# Fitting a nanobody to a sheet of mixed chemistry

A β-sheet face that mixes leucines and valine with lysine, arginine and acidic side chains poses an awkward problem: a binder must cover the hydrocarbon without stranding the polar groups beside it. Here that face belongs to a DUF211 domain-containing protein from unclassified Candidatus Micrarchaeota, and the binder is a nanobody.

Target sequence: MSMHRAWLRSSTYKKRYSMVKVKLLVLDVMKPIDPGTIELSKSLNELPDVHLVDITITEVERKVEAIKILIEGTDLNYEAIRKLLERHGASIHNVERVTTNKV

Starting nanobody: QVKLQESGGGLVQPGESLTLSCAVSVRDGLVYAMGWYRQAPGKQREMVASILLSGFTDYLDSVKGRFTVSRDNTKNTVKLQMNSLKPEDTAIYYCNAGILGSPSTYEYWGQGTQVTVSS

Modelled complex:
Amino acid sequence: MSMHRAWLRSSTYKKRYSMVKVKLLVLDVMKPIDPGTIELSKSLNELPDVHLVDITITEVERKVEAIKILIEGTDLNYEAIRKLLERHGASIHNVERVTTNKV
Amino acid sequence: QVKLQESGGGLVQPGESLTLSCAVSVRDGLVYAMGWYRQAPGKQREMVASILLSGFTDYLDSVKGRFTVSRDNTKNTVKLQMNSLKPEDTAIYYCNAGILGSPSTYEYWGQGTQVTVSS
Repeated sequence: MSMHRAWLRSSTYKKRYSMVKVKLLVLDVMKPIDPGTIELSKSLNELPDVHLVDITITEVERKVEAIKILIEGTDLNYEAIRKLLERHGASIHNVERVTTNKV
Repeated sequence: QVKLQESGGGLVQPGESLTLSCAVSVRDGLVYAMGWYRQAPGKQREMVASILLSGFTDYLDSVKGRFTVSRDNTKNTVKLQMNSLKPEDTAIYYCNAGILGSPSTYEYWGQGTQVTVSS
């Protein structure tokens, strides 16, 4: 079965084709002190389609940090980002900003 | 604390070019996004071009191929090269900047610069 070819036969393929992708995320995250921001930033940059990661510490408490993570990319996978953060003991408390674009 | 200074607007003939420039002065924070919006009389403000810190750009469909946005991250300056201008490009053009500060992200606008393409 080829849904792909049926869409190409439609005269609307190029005019109505829309691929909306996530280009920017700004996340409010709580994490344990370890791993530090450098290690976490490197881990996030290893994900597919991630081009830039910026991490700012907004508040420090005894065992945890509140951080703000800015991620830029071409087709960001929120679930993959969330799972990576969870593997490091971090949790997303808020998605402050999202930018999408048609490709 | 944050200042946006726009320049480069004016009156031109169809087919001519203009370059808009905007310098973003910020003491603290990261300018993660910059861009240009426009508003014609009686119309809603619309995004014309944007550019992220990584260099990724986005354009309004009607200006693709004619307009080019670029940024200088060391000076936090964004430019819009507008080629093959048409009367429908007539509008007030606004510089826009997204700044990652503490504790949040903030959005700032310039005062606008008039671009008029005569018919």

All structures and outcomes here come from computational prediction of the interface, not from measurement. Numbering runs sequentially along each chain, not by an antibody scheme.

At the start, the binder's CDR1 lies against target Asp54, Leu24, Leu70 and Arg97. CDR2 gathers around target Leu52 and Glu72, and CDR3 reaches Val26, Lys68, Leu70, Glu96 and Arg97. Each round mutates the nanobody and is compared with the working design, the best so far.

## Round 1

Leu100 to Asn and Ser104 to Asp, both in CDR3, are predicted to impair binding. Leu100 rests against target Lys68 and Leu70, and Ser104 hydrogen-bonds to target Glu96; the variant cannot be placed reliably. Lost hydrophobic cover or repulsion from Glu96 could be responsible. The starting design stays.

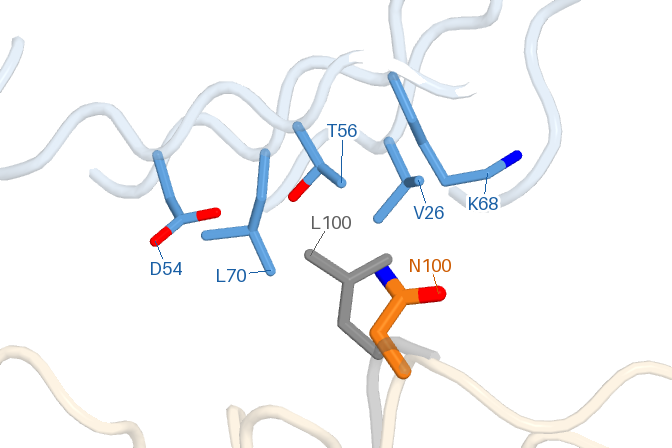
Leu100 to Asn, overlaid on the earlier pose near target Val26, Lys68 and Leu70, with the old side chain gray, the new orange and target residues blue. Each close-up shows one of several predicted models, with close polar atoms joined by dashes; only those that persist from model to model count as bonds in the text.

## Round 2

With Pro103 to Ser and Tyr106 to Arg, the nanobody is expected to be a stronger binder. Position 103 keeps its backbone hydrogen bond to target Lys68, neither residue at 106 makes steady contact, and binder Ser104 loses its bond to Glu96. These contacts do not explain the gain. Both mutations enter the working design.

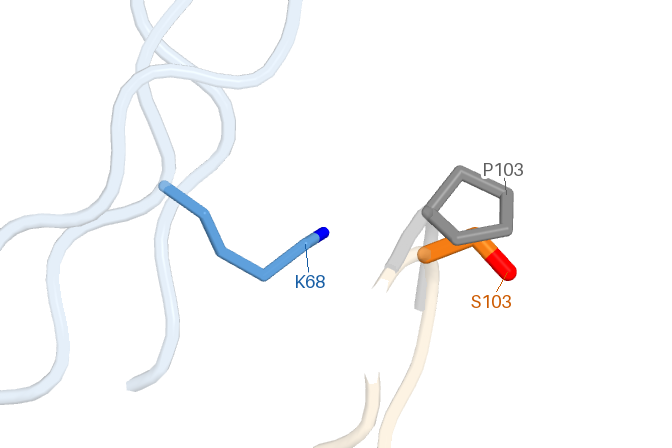
Pro103 to Ser beside target Lys68.

## Round 3

Leu53 to Ser, in CDR2, is predicted to impair binding severely. The leucine lies against target Leu52 while its backbone hydrogen-bonds to target Glu72. Serine could offer the same backbone, yet no dependable pose emerges, suggesting that the hydrophobic side chain holds this segment in place. Leu53 remains.

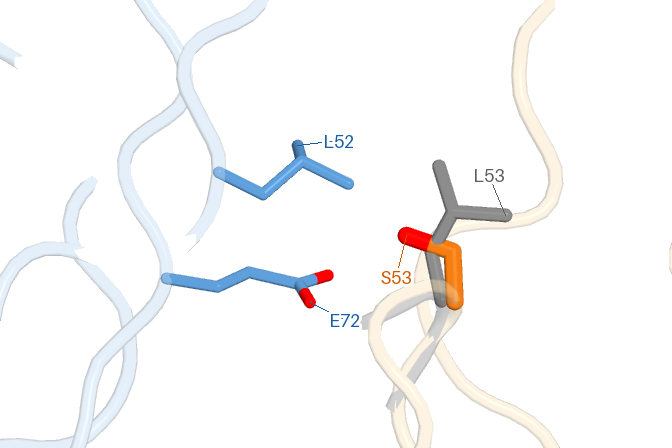
Leu53 to Ser, overlaid on the earlier pose by target Leu52 and Glu72.

## Round 4

Tyr32 to Val with Thr105 to Lys is expected to make a far weaker binder. Tyr32 covers target Leu24, Leu70 and Arg97 and hydrogen-bonds to the arginine. Thr105 touches target Val26 and Arg97 and bonds to Glu96 and Arg97. The variant's placement is uncertain. Valine's short reach or lysine's charge near Arg97 might explain it, and neither is kept.

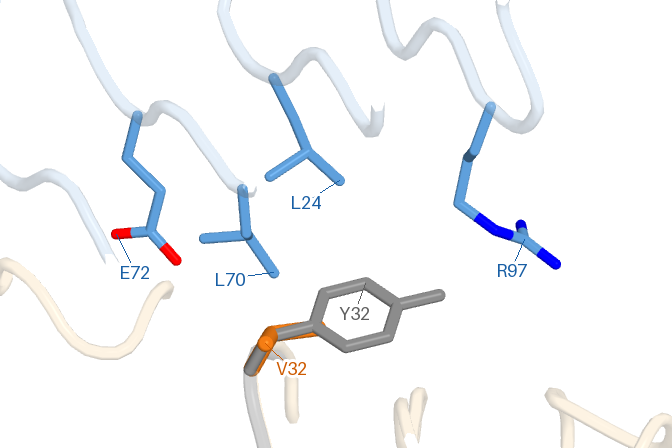
Tyr32 to Val, overlaid on the earlier pose near target Leu24, Leu70 and Arg97.

## Round 5

Phe56 to Ile, in CDR2, is predicted to improve binding greatly. In the working design the ring meets target His51, Gly73 and Thr74, whereas isoleucine settles against Gly73. The gain therefore seems to reflect fit: a compact, branched hydrocarbon may sit better against the backbone that glycine exposes. Ile56 is carried forward.

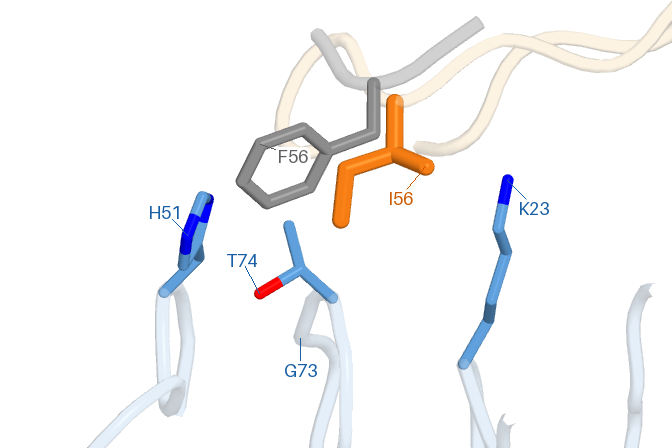
Phe56 to Ile near target His51, Gly73 and Thr74.

## Round 6

Tyr32 to Ser and Thr57 to Ser together give what is expected to be a much weaker binder. Ser32 only grazes target Leu70, giving up Leu24 and Arg97, while position 57 has no steady contact either way. Binder Ser103 loses its bond to Lys68, and Thr105 loses Val26 and its bond to Arg97. New contacts from binder Asp58 to Asn101 and Leu100 to Val26 evidently do not compensate. The missing ring is the likelier cause, and both mutations are dropped.

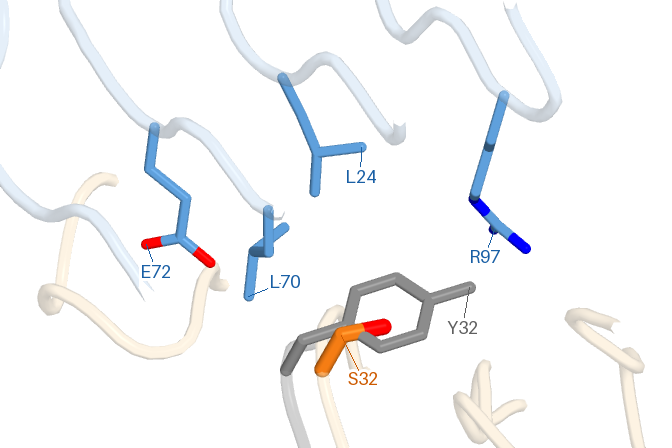
Tyr32 to Ser near target Leu24, Leu70 and Arg97.

## Round 7

Ser54 to Tyr, paired with Ser102 to Gly, is predicted to impair binding sharply. Ser54 touches target Leu52 and Glu72, bonding to the glutamate through both backbone and hydroxyl. Tyrosine keeps the backbone bond but loses the side-chain one and trades Leu52 for target His51. Position 102 merely brushes target Thr58 before and Thr56 after, so suspicion falls on 54. The working design stands.

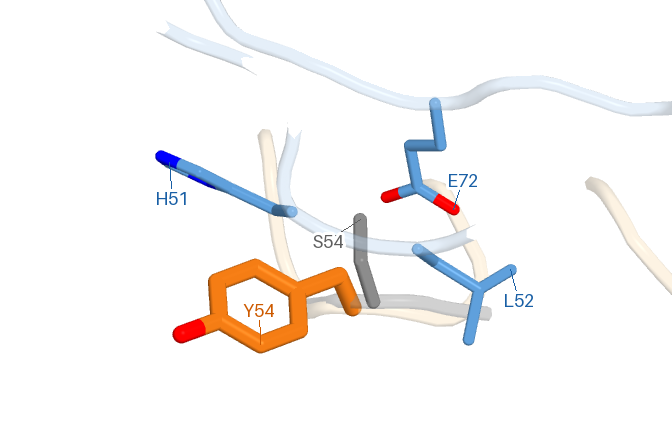
Ser54 to Tyr beside target His51, Leu52 and Glu72.

## Round 8

Ser102 to Asp leaves predicted binding essentially unchanged. Both residues only skim target Thr58, so the added charge probably remains in solvent. Ser102 is retained.

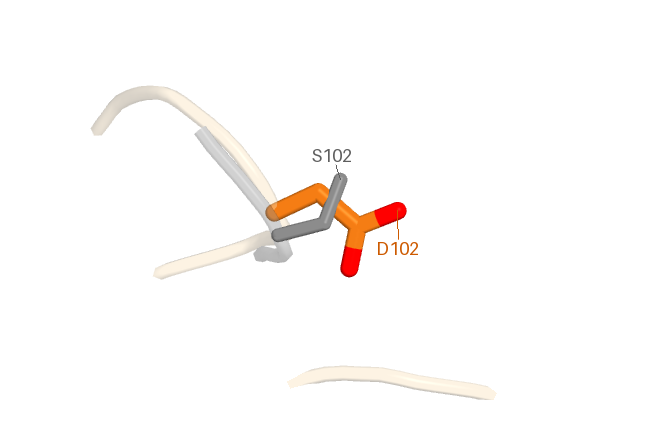
Ser102 to Asp, with no target residue near enough to draw.

## Round 9

After Leu52 to Val and Leu100 to Ile, the nanobody is expected to be a far weaker binder. Its Leu52 lies against target Lys23 and Glu72, and its Leu100 against Lys68 and Leu70; the variant has no trustworthy pose. Both replacements are hydrophobic but branch nearer the backbone, so shape probably matters at one or both sites. The leucines stay.

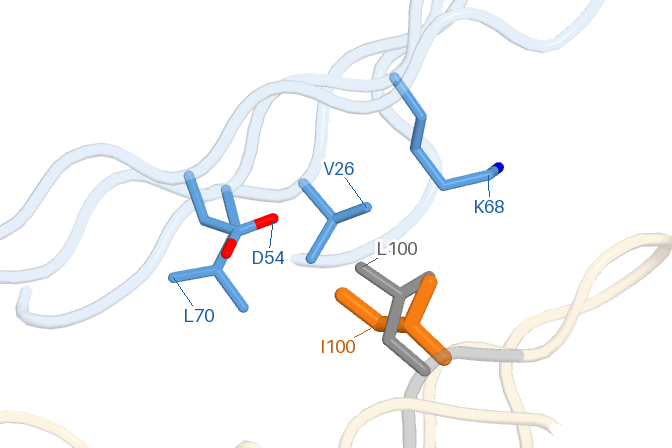
Leu100 to Ile near target Val26, Lys68 and Leu70.

## Round 10

Ala33 to Ser with Asp58 to Met is predicted to improve binding. Position 33 makes no steady contact as either residue. Asp58 hardly reaches target Lys23 and Asn101, but methionine lies against both and against Thr99. Its flexible chain plausibly suits the hydrocarbon parts of these polar residues, though the pairing prevents firm credit. Both join the working design.

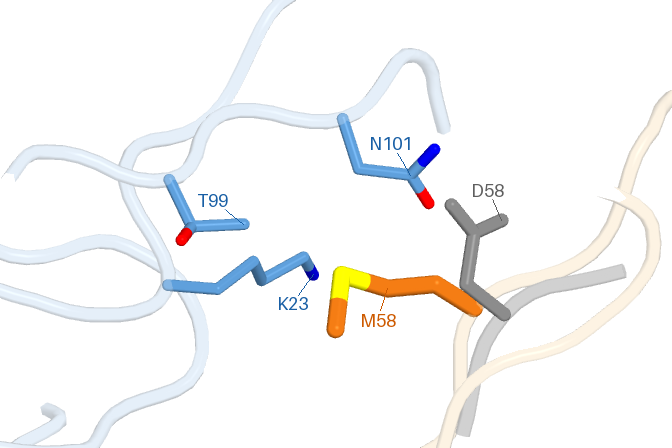
Asp58 to Met among target Lys23, Thr99 and Asn101.

## Round 11

A much weaker binder is expected from Tyr32 to Met plus Ser104 to Asp. No reliable pose is found. Methionine lacks the flat ring and hydroxyl that serve target Leu24, Leu70 and Arg97. Ser104 now only grazes target Lys68 and Glu96, but aspartate might still repel the glutamate. Neither mutation is adopted.

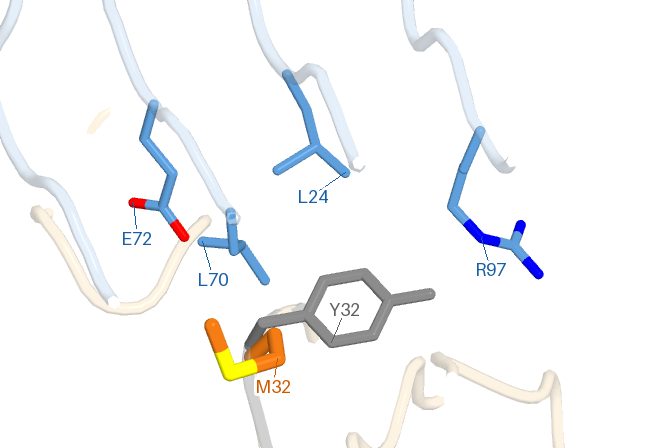
Tyr32 to Met, overlaid on the earlier pose near target Leu24, Leu70 and Arg97.

## Round 12

Leu52 to Tyr and Glu107 to Tyr are predicted to impair binding heavily. The first puts a bulky ring where leucine meets target Lys23 and Glu72, and the second removes a salt bridge that Glu107 now makes with target Arg97. With the resulting pose unresolved, crowding and lost charge pairing are both plausible. The pair is set aside.

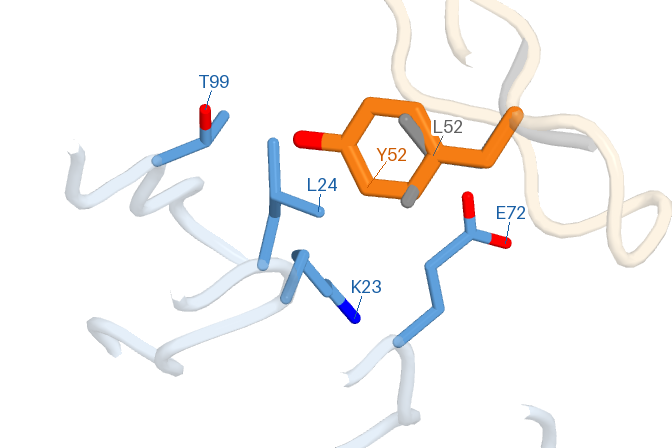
Leu52 to Tyr, overlaid on the earlier pose by target Lys23 and Glu72.

## Round 13

On its own, Ser54 to Asn is expected to yield a far weaker binder. The model no longer settles on a convincing pose. Asparagine can donate hydrogen bonds, but its longer amide probably cannot reproduce serine's close fit against target Leu52 and Glu72. Ser54 stays.

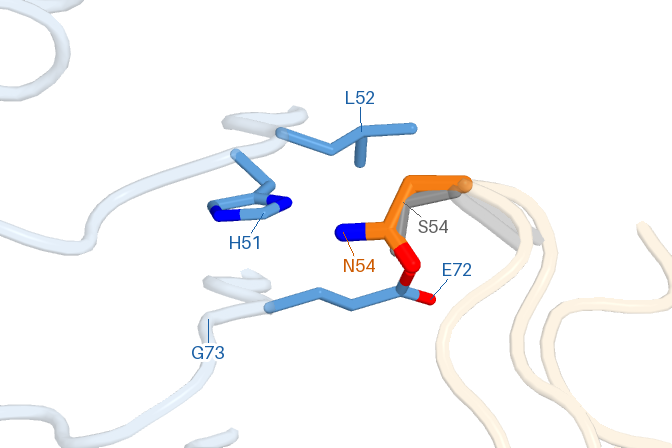
Ser54 to Asn, overlaid on the earlier pose by target Leu52 and Glu72.

## Round 14

Combining Leu52 to Val with Ser54 to Asp is predicted to impair binding drastically. Valine shortens the side chain against target Lys23 and Glu72, and aspartate replaces a donor to Glu72 with a like charge. Either could account for the lack of a credible pose, and both are discarded.

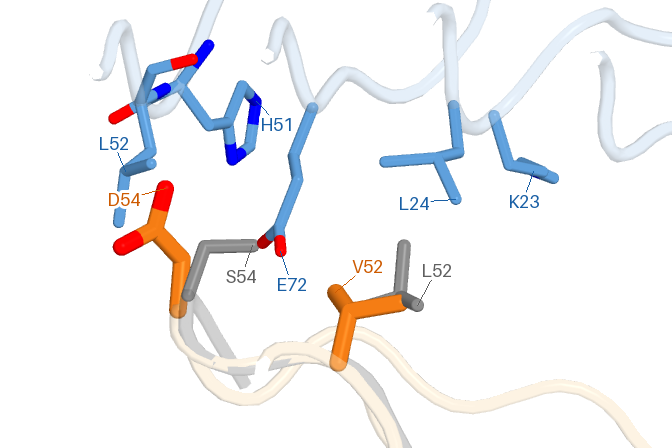
Ser54 to Asp and Leu52 to Val, overlaid on the earlier pose near target Lys23, Leu52 and Glu72.

## Round 15

The variant with Ile56 to Pro and Ser103 to Gly is expected to be a much weaker binder. Ile56 by now nestles against target His51 and Gly73; proline makes only glancing contact with these and Thr74, and binder Ser54 loses its packing against Glu72. Gly103 preserves the backbone bond to target Lys68, which points toward CDR2. Neither is kept.

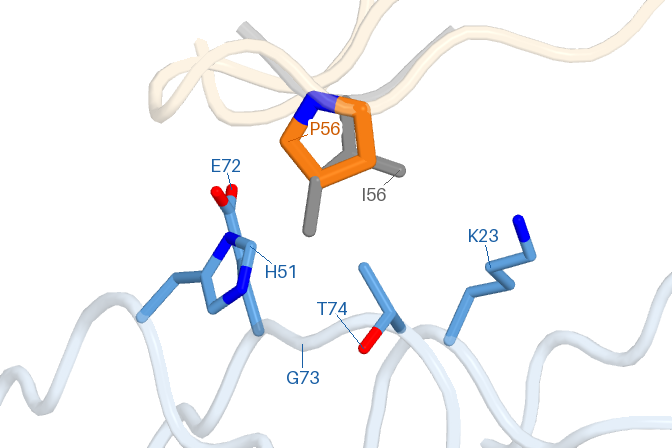
Ile56 to Pro near target His51, Gly73 and Thr74.

## Round 16

Ser103 to Gly alone makes no appreciable difference to predicted binding. Here the bond to target Lys68 gives way to faint contact with Lys68 and Glu96, so it appears dispensable. This also implicates proline in the previous round's loss. The working design keeps Ser103.

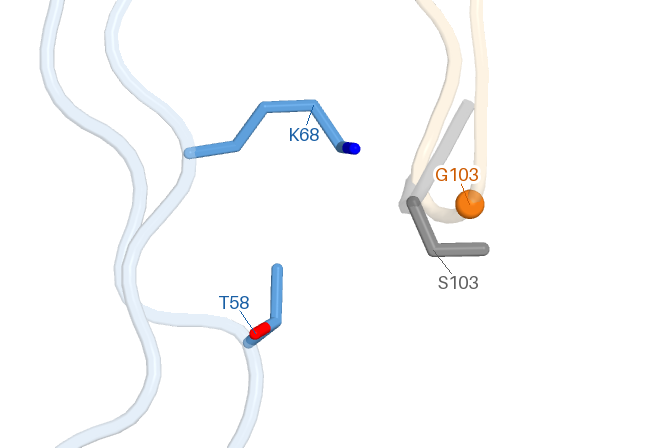
Ser103 to Gly near target Thr58 and Lys68.

## Round 17

Ile56 to Thr is predicted to impair binding markedly. Threonine keeps the branching but is shorter and more polar, and firm contact with target His51 and Gly73 fades to light touches on these, Lys23 and Thr74. Together with phenylalanine and proline, this suggests a need for hydrocarbon of a particular size and shape. Ile56 remains.

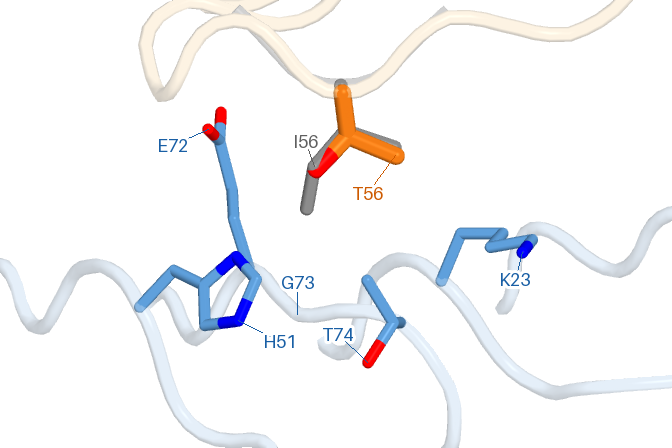
Ile56 to Thr near target Lys23, His51, Gly73 and Thr74.

## Round 18

Tyr32 to Ser with Arg106 to Lys is expected to produce a far weaker binder. The variant cannot be positioned with confidence. Arg106 only brushes target Arg97, and lysine keeps its charge, so losing tyrosine's hold on target Leu24, Leu70 and Arg97 is the likelier explanation. Both are left behind.

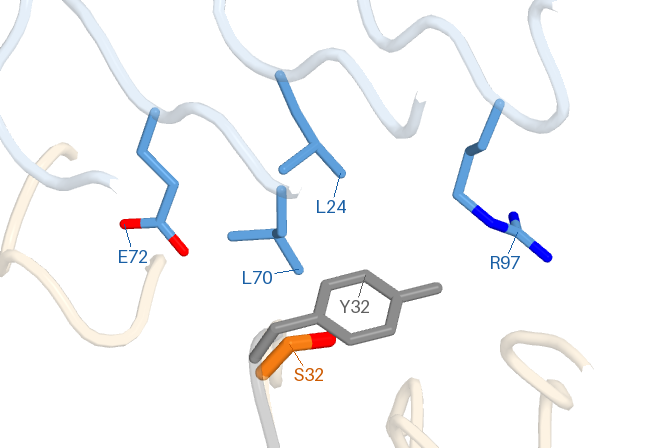
Tyr32 to Ser, overlaid on the earlier pose by target Leu24, Leu70 and Arg97.

## What this target wants

The best design overall comes from round 10 and carries Ala33 to Ser, Phe56 to Ile, Asp58 to Met, Pro103 to Ser and Tyr106 to Arg. Its interface is confidently modelled, and it is expected to be a far stronger binder than the start.

Final nanobody: QVKLQESGGGLVQPGESLTLSCAVSVRDGLVYSMGWYRQAPGKQREMVASILLSGITMYLDSVKGRFTVSRDNTKNTVKLQMNSLKPEDTAIYYCNAGILGSSSTREYWGQGTQVTVSS

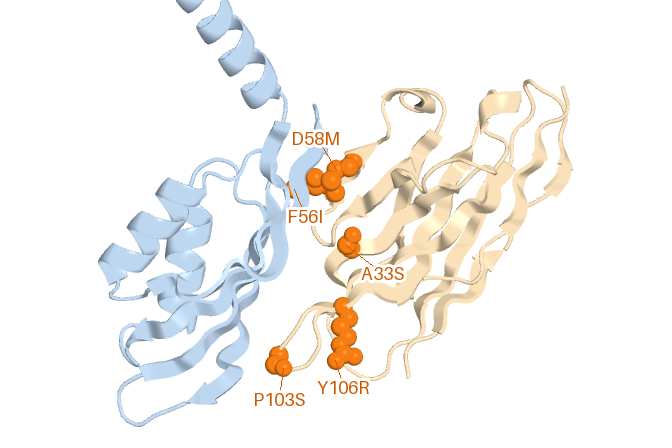
The final complex, with the target pale blue, the binder pale orange and side chains that differ from the start as orange spheres.

The predictions favor a closely fitted CDR2, where single mutations give the clearest evidence: Leu53 against target Leu52, a small Ser54 hydroxyl for target Glu72, and Ile56 against target His51 and Gly73. They disfavor serine at 53, larger or acidic residues at 54, and aromatic, polar or proline replacements at 56.

Paired mutations give less certain support to the binder's Tyr32 across target Leu24, Leu70 and Arg97, its leucines at 52 and 100, and its Met58 along target Lys23, Thr99 and Asn101. Binder Thr105 and Glu107 supply polar partners for target Arg97, with Thr105 also bonding to Glu96. Positions 102 and 103 tolerate some change, whereas both variants with Asp104, near target Glu96, fare worse. Overall, the predictions favor well-shaped hydrocarbon beside precisely placed hydrogen bonds, and caution against even conservative swaps at the central contacts.